# Side-chain swaps in a nanobody against SSC5D

The surface this binder covers is made mostly of loops, with a little strand and helix, and mixes hydrophobic side chains with polar groups. It belongs to an SRCR domain of mouse SSC5D, a soluble scavenger receptor cysteine-rich protein. The binder is a 120-residue nanobody (VHH). All structures and binding outcomes here are computed, and none comes from an assay.

Target sequence: LRLVSGPHGCAGRLEVWHGGRWGTVCDDGWDLRDAAVACRELGCGGALAAPGGARFGPGEGPVWMDDVGCGGGEEALRDCPRSPWGRSNCDHTEDAGLVCT

Starting binder: QLQLVESGGGLVQPGGSLRLSCAASGFTFSTYYDAWVRQPHGKGLEYIATINSKGNRIYYSDSVKGRFTISRDNAKNTLYLQMNSLKPEDTAMYYCARLVYEDGELTIYKGQGTQVTVSS

This is the structural model for those sequences.
Amino acid sequence: LRLVSGPHGCAGRLEVWHGGRWGTVCDDGWDLRDAAVACRELGCGGALAAPGGARFGPGEGPVWMDDVGCGGGEEALRDCPRSPWGRSNCDHTEDAGLVCT
Amino acid sequence: QLQLVESGGGLVQPGGSLRLSCAASGFTFSTYYDAWVRQPHGKGLEYIATINSKGNRIYYSDSVKGRFTISRDNAKNTLYLQMNSLKPEDTAMYYCARLVYEDGELTIYKGQGTQVTVSS
Repeated sequence: LRLVSGPHGCAGRLEVWHGGRWGTVCDDGWDLRDAAVACRELGCGGALAAPGGARFGPGEGPVWMDDVGCGGGEEALRDCPRSPWGRSNCDHTEDAGLVCT
Repeated sequence: QLQLVESGGGLVQPGGSLRLSCAASGFTFSTYYDAWVRQPHGKGLEYIATINSKGNRIYYSDSVKGRFTISRDNAKNTLYLQMNSLKPEDTAMYYCARLVYEDGELTIYKGQGTQVTVSS
């Protein structure tokens, strides 16, 4: 995981490394439980916000994850329920962001 | 309504200094960060310096680290950016912003900007 285009290293657009490429996460179903898992994986503590609508600007490349449905206790975002990798009807105006504590 | 008003921009030679100010007025929030964000002409926004409401967490982008200093005066509700060793690539419109987090919601308040031009 990485956070880009944000005000500091623990806030920004969320990008996922999959299949040898960085890609984005769609904001469909993106919530604080999902953000908590991502923040913890990044070593950034807990989640303050799970902004959508490309709040930190649109990304590029594939939309790797969609309909992410974390329970909150997962050790990594990739362990959460989701649509199949790369299967999404989203565009980059719908990219998910992350704000950690 | 929260309003943010930037000032202090202008024309300066390379190697020079400027101090930007951002006066905030209106609603007060308990959890927020203040930031300086710049936009070079025809390019995207870049967060360059960030400070939390208490003043004890400060972040800089690599492009300005060591040259710019963010600070705040809570008694005056004012945010500052001291810019030293200015370079032509620092030329941009500079905005102050307040990022407010509440109940999982992020709201970004941004001023109208002040122009900084670094040219000989």

Numbering runs sequentially along each chain, without an antibody scheme. At the start, binder Tyr47, Thr50, Tyr59 and Leu99 gather around the target's Gly6–Pro7–His8 loop, and binder Tyr101 rests on target Leu48. Binder Leu106 lies against target Pro51, Phe56 and Val99.

Every swap is in the binder. Each mutant is compared with its parent, the best design up to that point.

## Mutant 1: p.Gly104Leu and p.Leu106Phe

True or false: these swaps would boost predicted affinity.

Prediction: False; affinity goes down.

In the parent, Leu106 sits on a hydrophobic patch and its backbone hydrogen-bonds to target Arg55, while Gly104 only grazes the target. The mutant cannot be placed reliably. Added bulk may crowd the interface, but neither swap is tested alone.

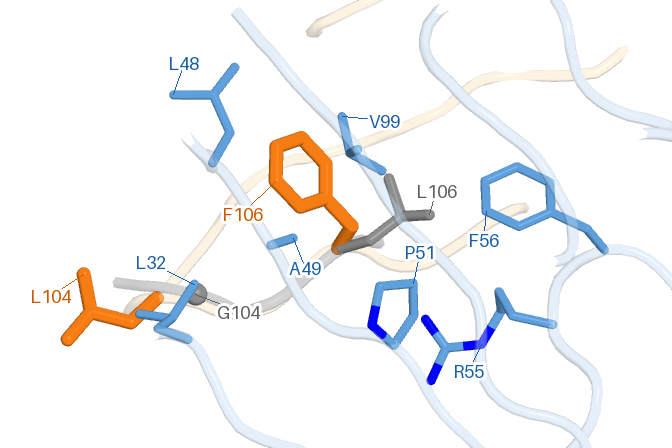
The swaps p.Gly104Leu and p.Leu106Phe, with old side chains gray, new ones orange, and target residues including Leu48, Pro51 and Phe56 blue. In every panel, a dashed line is a polar contact in that particular model; only those that persist from model to model count as bonds in the text.

## Mutant 2: p.Ile108Glu

Does p.Ile108Glu improve modelled binding?

Prediction: No, it makes binding worse.

Binder Ile108 only brushes target Arg55. Glutamate might seem a natural partner for arginine, but no dependable pose emerges. A nearby opposite charge does not guarantee a salt bridge.

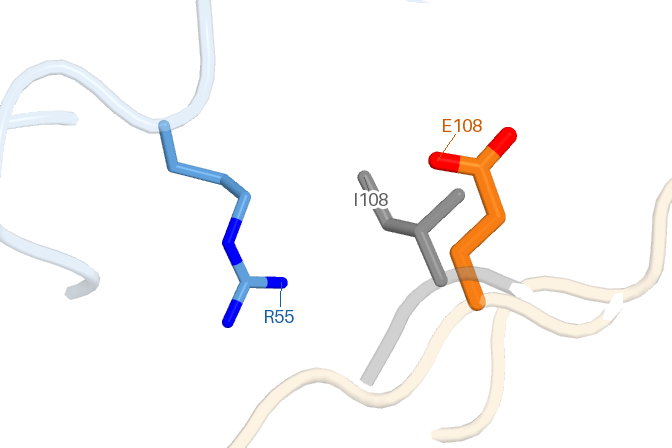
The swap p.Ile108Glu beside target Arg55.

## Mutant 3: p.Thr50Asp and p.Gly104Ile

If you tried this pair, what would you anticipate for binding?

Prediction: A decline.

Binder Thr50 touches target Pro7 and hydrogen-bonds to its backbone. The mutant's placement is uncertain. Burying a charged aspartate could be costly, as could replacing flexible glycine with branched isoleucine.

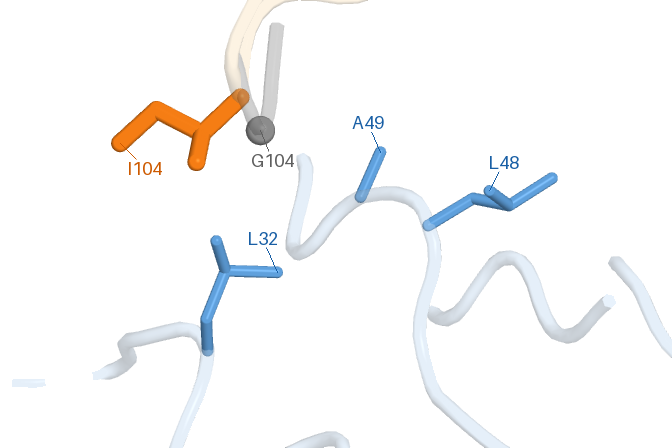
The swap p.Gly104Ile, laid onto the parent's pose, near target Leu32, Leu48 and Ala49.

## Mutant 4: p.Leu99Tyr and p.Thr107Ser

What do these swaps do to the modelled interaction?

Prediction: They loosen it.

Binder Leu99 leans on target Pro7, whereas Thr107 hardly reaches target Arg55. Tyrosine may be too large beside the proline, though there is no trustworthy pose to confirm it.

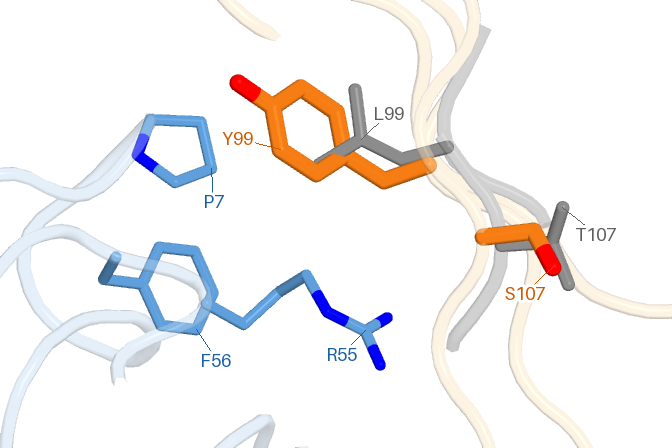
The swaps p.Leu99Tyr and p.Thr107Ser with target Pro7, Arg55 and Phe56.

## Mutant 5: p.Leu106Ile and p.Thr107Ile

True or false: these two isoleucines would raise predicted affinity.

Prediction: False; affinity falls.

The mutant finds no convincing pose. Isoleucine branches closer to the backbone than leucine and may fit target Pro51, Phe56 and Val99 less well, although the neighbouring swap could also be responsible.

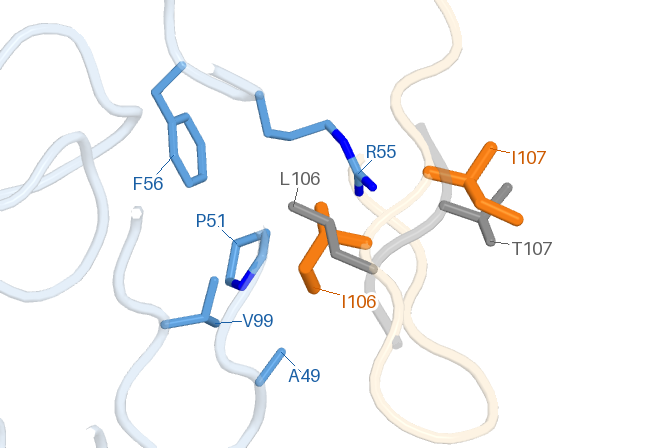
The swaps p.Leu106Ile and p.Thr107Ile near target Pro51, Arg55, Phe56 and Val99.

## Mutant 6: p.Glu105Arg

Does p.Glu105Arg improve computed binding?

Prediction: No, binding worsens.

Binder Glu105 skims target Ala49 and Arg55. Reversing its charge plausibly repels that arginine, but the new geometry is too uncertain to tell.

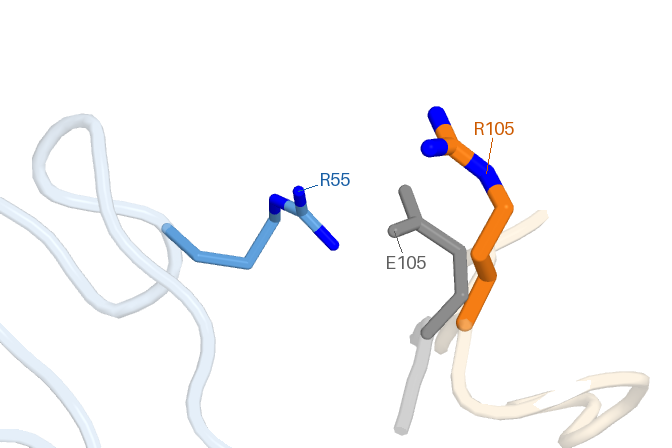
The swap p.Glu105Arg beside target Arg55.

## Mutant 7: p.Tyr59Arg and p.Tyr101Glu

What would you expect for binding after replacing both tyrosines?

Prediction: A decline.

In the parent, Tyr59 covers target His8 and Tyr101 covers target Leu48. Charged side chains may be poor substitutes for these rings. No reliable complex is modelled, and the starting design remains the parent.

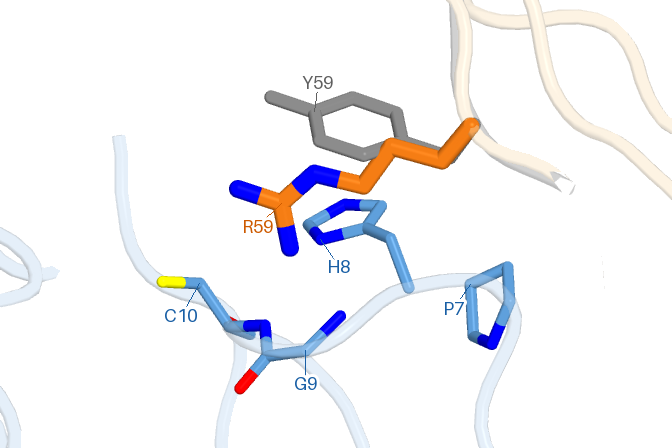
The swap p.Tyr59Arg, laid onto the parent's pose, near target Pro7 and His8.

## Mutant 8: p.Tyr33Phe and p.Glu105Asp

What does this pair do to the modelled interaction?

Prediction: It tightens the interaction.

Binder Asp105 forms a salt bridge with target Arg55, which the longer glutamate only skimmed. Binder Tyr33 grazed target His8, and Phe33 has no steady contact here. The bridge is a tempting explanation, but removing the hydroxyl may matter too. Both swaps carry forward.

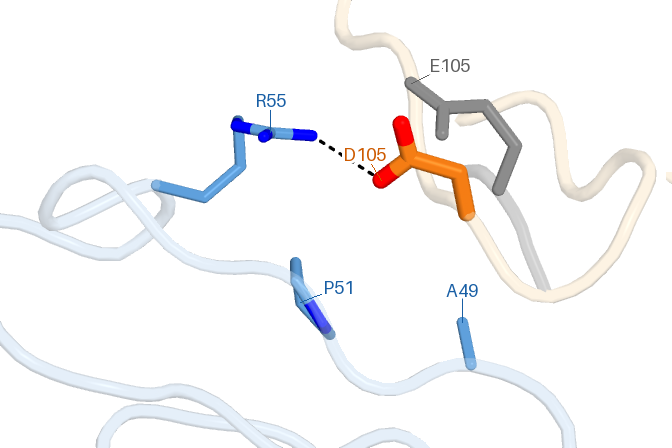
The swap p.Glu105Asp with target Ala49, Pro51 and Arg55.

## Mutant 9: p.Tyr101Leu

True or false: p.Tyr101Leu would boost predicted affinity.

Prediction: True, affinity rises sharply.

Leucine touches target Leu48 and Val99, as the parent's tyrosine does. Binder Tyr32 now reaches both as well and hydrogen-bonds to target His8, while binder Gly104 loses a backbone hydrogen bond with target Ala50. The smaller side chain probably makes room for Tyr32. This mutant becomes the parent.

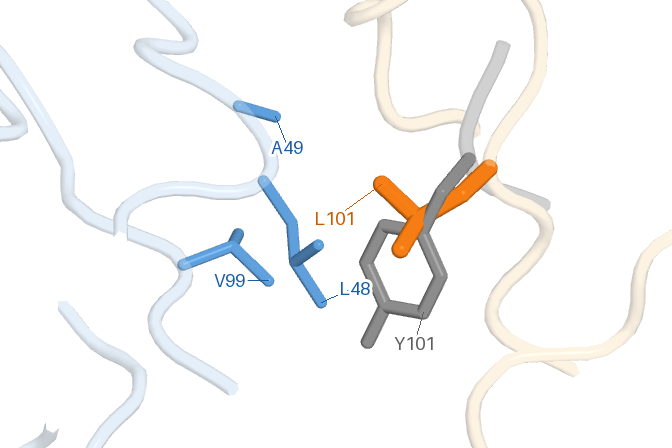
The swap p.Tyr101Leu with target Leu48, Ala49 and Val99.

## Mutant 10: p.Leu101Ile and p.Gly104Asn

Do these swaps improve modelled binding?

Prediction: Yes.

Binder Ile101 touches target Leu48 and Val99 more lightly than leucine did. However, Asn104 reaches target Leu32, and binder Leu106 gains contact with target Val99. The loop may fit better as a whole. Both swaps pass into the new parent.

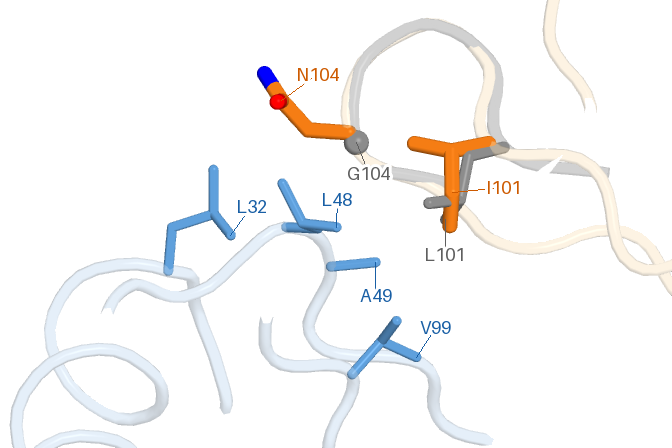
The swaps p.Leu101Ile and p.Gly104Asn near target Leu32, Leu48 and Val99.

## Mutant 11: p.Tyr32Asp and p.Asn104Gly

If you tried these together, what binding outcome would you anticipate?

Prediction: A decline.

Binder Tyr32 lies on target Leu48 and Val99 and hydrogen-bonds to target His8 and the Cys100 backbone. Aspartate keeps none of this. Binder Gly104 regains its backbone bond with target Ala50 but gives up target Leu32. Binder Tyr47, Arg57 and Leu106 also shed contacts, suggesting a wider disturbance.

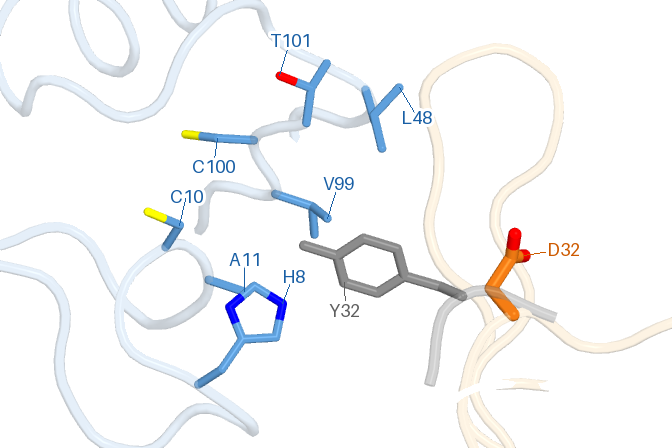
The swap p.Tyr32Asp with target His8, Leu48, Val99 and Cys100.

## Mutant 12: p.Phe33Tyr and p.Arg57Phe

What do these swaps do to the computed interaction?

Prediction: They loosen it.

In this parent, Phe33 rests on target His8, which Tyr33 hardly touches. Binder Phe57 meets that histidine but lacks arginine's hydrogen bond to the target Thr101 backbone. Although binder Ile101 settles onto target Val99, Tyr32 loses target His8, Leu48 and Val99, which may outweigh the gains.

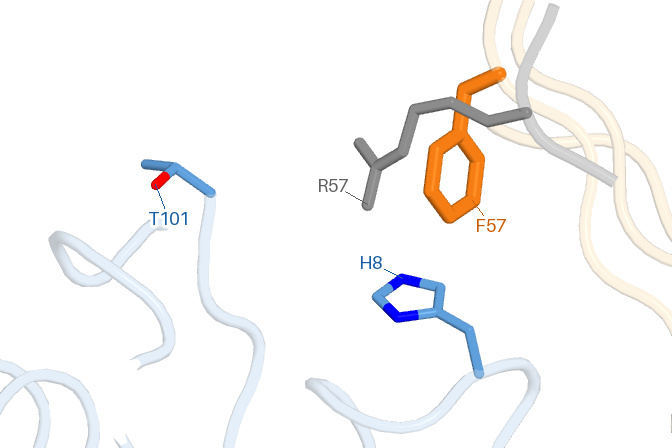
The swap p.Arg57Phe with target His8 and Thr101.

## Mutant 13: p.Asp105Glu

True or false: p.Asp105Glu would raise predicted affinity.

Prediction: False; affinity stays about level.

The salt bridge to target Arg55 disappears, as do the contacts of binder Leu106 with target Val99 and binder Ile108 with target Phe56. The bridge therefore seems dispensable here, a reason not to credit it alone for mutant 8. The parent keeps Asp105.

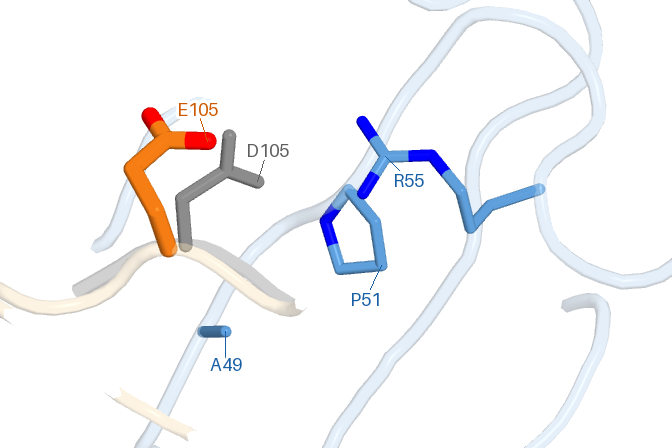
The swap p.Asp105Glu with target Ala49, Pro51 and Arg55.

## Mutant 14: p.Thr31Asn and p.Asp103Glu

Does this pair improve modelled binding?

Prediction: No, it makes binding worse.

Neither position steadily touches the target before or after, so the contacts do not explain the result.

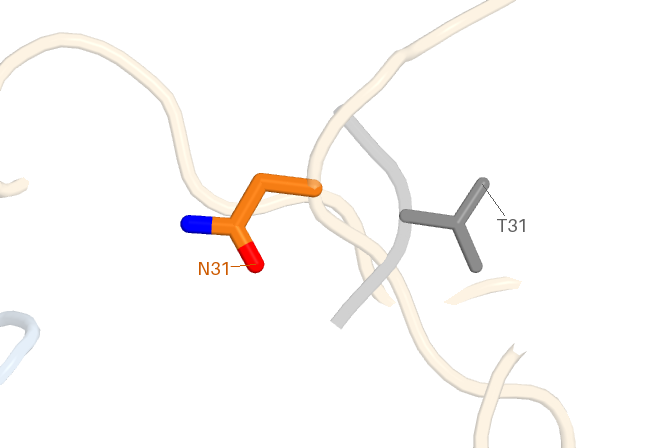
The swap p.Thr31Asn, with the parent laid onto the mutant's pose and no target residue close enough to draw.

## Mutant 15: p.Tyr32Val and p.Asp105Ser

What would you anticipate for binding with these swaps?

Prediction: A steep decline.

The mutant has no reliable placement. Valine lacks tyrosine's reach and hydroxyl, and serine cannot form a salt bridge. Since mutant 13 tolerates losing that bridge, removal of binder Tyr32 is the likelier cause.

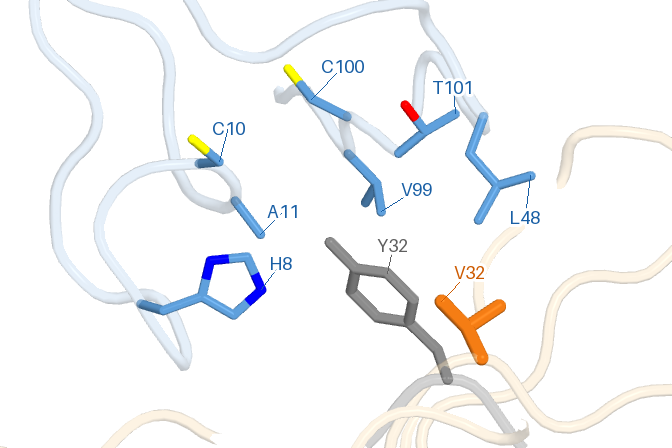
The swap p.Tyr32Val with target His8, Leu48, Val99 and Cys100.

## Mutant 16: p.Phe33Tyr and p.Arg57Gln

What does this pair do to the modelled interaction?

Prediction: It loosens it greatly.

Binder Tyr33 keeps the contact with target His8, but Gln57 loses the bond to the target Thr101 backbone and gains nothing steady. Mutant 12 differs only in having Phe57 and suffers less, perhaps because that ring offers some compensating contact.

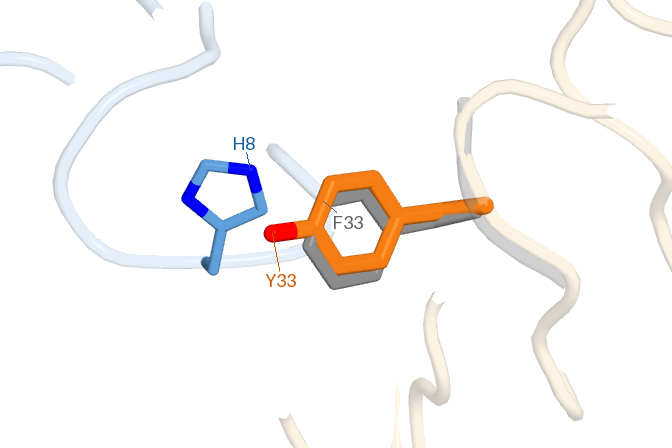
The swap p.Phe33Tyr beside target His8.

## Mutant 17: p.Asn104Tyr and p.Asp105Ala

True or false: these swaps would boost predicted affinity.

Prediction: False; affinity is roughly unchanged.

Binder Tyr104 keeps target Leu32 and adds Leu48. Ala105 gives up the bridge to target Arg55, and binder Leu106 and Ile108 lose some packing. Gains and losses may cancel, or both may be small. The parent stays.

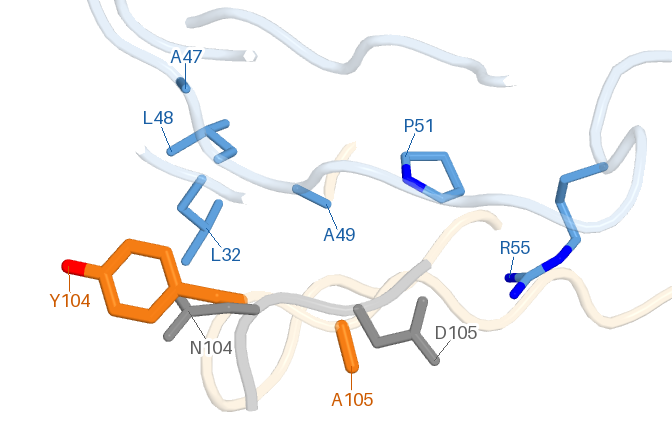
The swaps p.Asn104Tyr and p.Asp105Ala near target Leu32, Leu48 and Arg55.

## Mutant 18: p.Phe33Leu

Does p.Phe33Leu improve computed binding?

Prediction: No, it makes binding far worse.

Leucine meets target Pro7 instead of His8. Binder Thr50 and Arg57 lose their hydrogen bonds to the target backbone, and binder Tyr47 leaves target Ser5. This single swap suggests that the aromatic ring helps seat the surrounding interface.

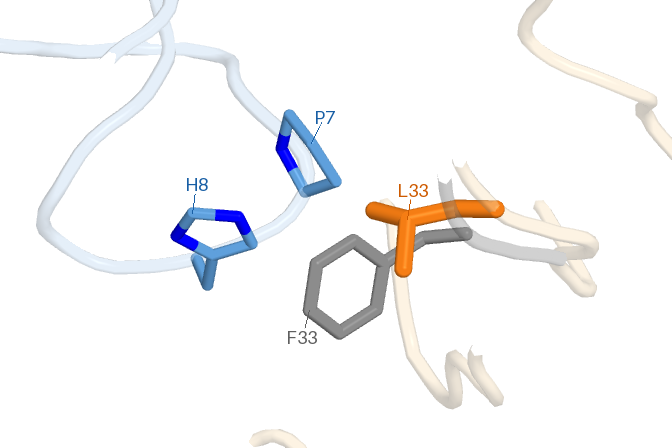
The swap p.Phe33Leu with target Pro7 and His8.

## Mutant 19: p.Tyr32Ala and p.Arg57Asn

If you tried this pair, what would you expect for binding?

Prediction: A large decline.

Neither shorter side chain holds a steady contact, and binder Leu106 slips off target Val99. Both presumably lack the reach to bond with the backbone of target Cys100 and Thr101, though their shares of the loss cannot be separated.

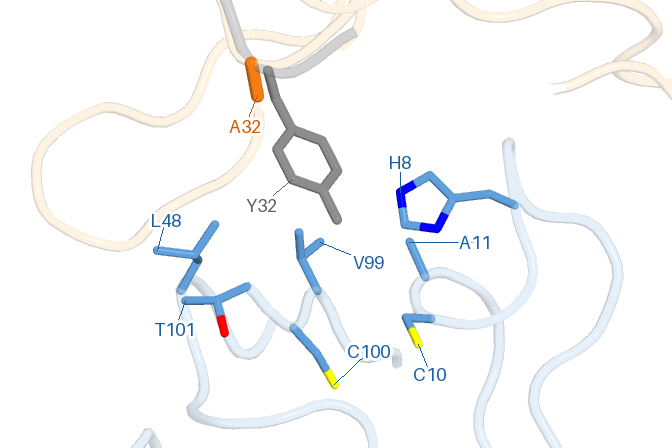
The swap p.Tyr32Ala with target His8, Leu48, Val99 and Cys100.

## The best-ranked design

Mutant 10 ranks best, with predicted binding far better than the start. Relative to the starting binder, it carries p.Tyr33Phe, p.Tyr101Ile, p.Gly104Asn and p.Glu105Asp.

Final binder: QLQLVESGGGLVQPGGSLRLSCAASGFTFSTYFDAWVRQPHGKGLEYIATINSKGNRIYYSDSVKGRFTISRDNAKNTLYLQMNSLKPEDTAMYYCARLVIEDNDLTIYKGQGTQVTVSS

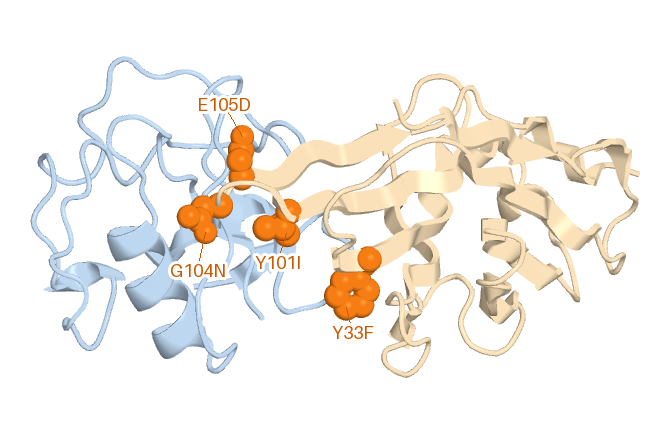
The whole final complex, with the target pale blue, the binder pale orange and side chains that differ from the start as orange spheres.

## What this target wants from a binder

The predictions favor close packing around the target loop from Ser5 to His8. Binder Phe33 and Tyr59 put rings against the histidine, while Tyr47, Thr50 and Leu99 surround the proline. They also favor long hydrogen-bonding side chains, binder Tyr32 and Arg57, that reach the backbone at the target's C-terminal end.

On the hydrophobic patches, the favored arrangement has binder Leu106 against target Pro51, Phe56 and Val99, supported by binder Ile108. Leucine or isoleucine at binder position 101 appears to leave room for Tyr32. Asparagine or tyrosine at binder position 104 can reach target Leu32, and the salt bridge from binder Asp105 looks optional.

The predictions argue against leucine at binder position 33, arginine at 105 and glutamate at 108. With less certainty, because the swaps come in pairs, they also discourage shortening binder Tyr32, replacing Arg57, reshaping Leu106 or putting charges at the packing positions.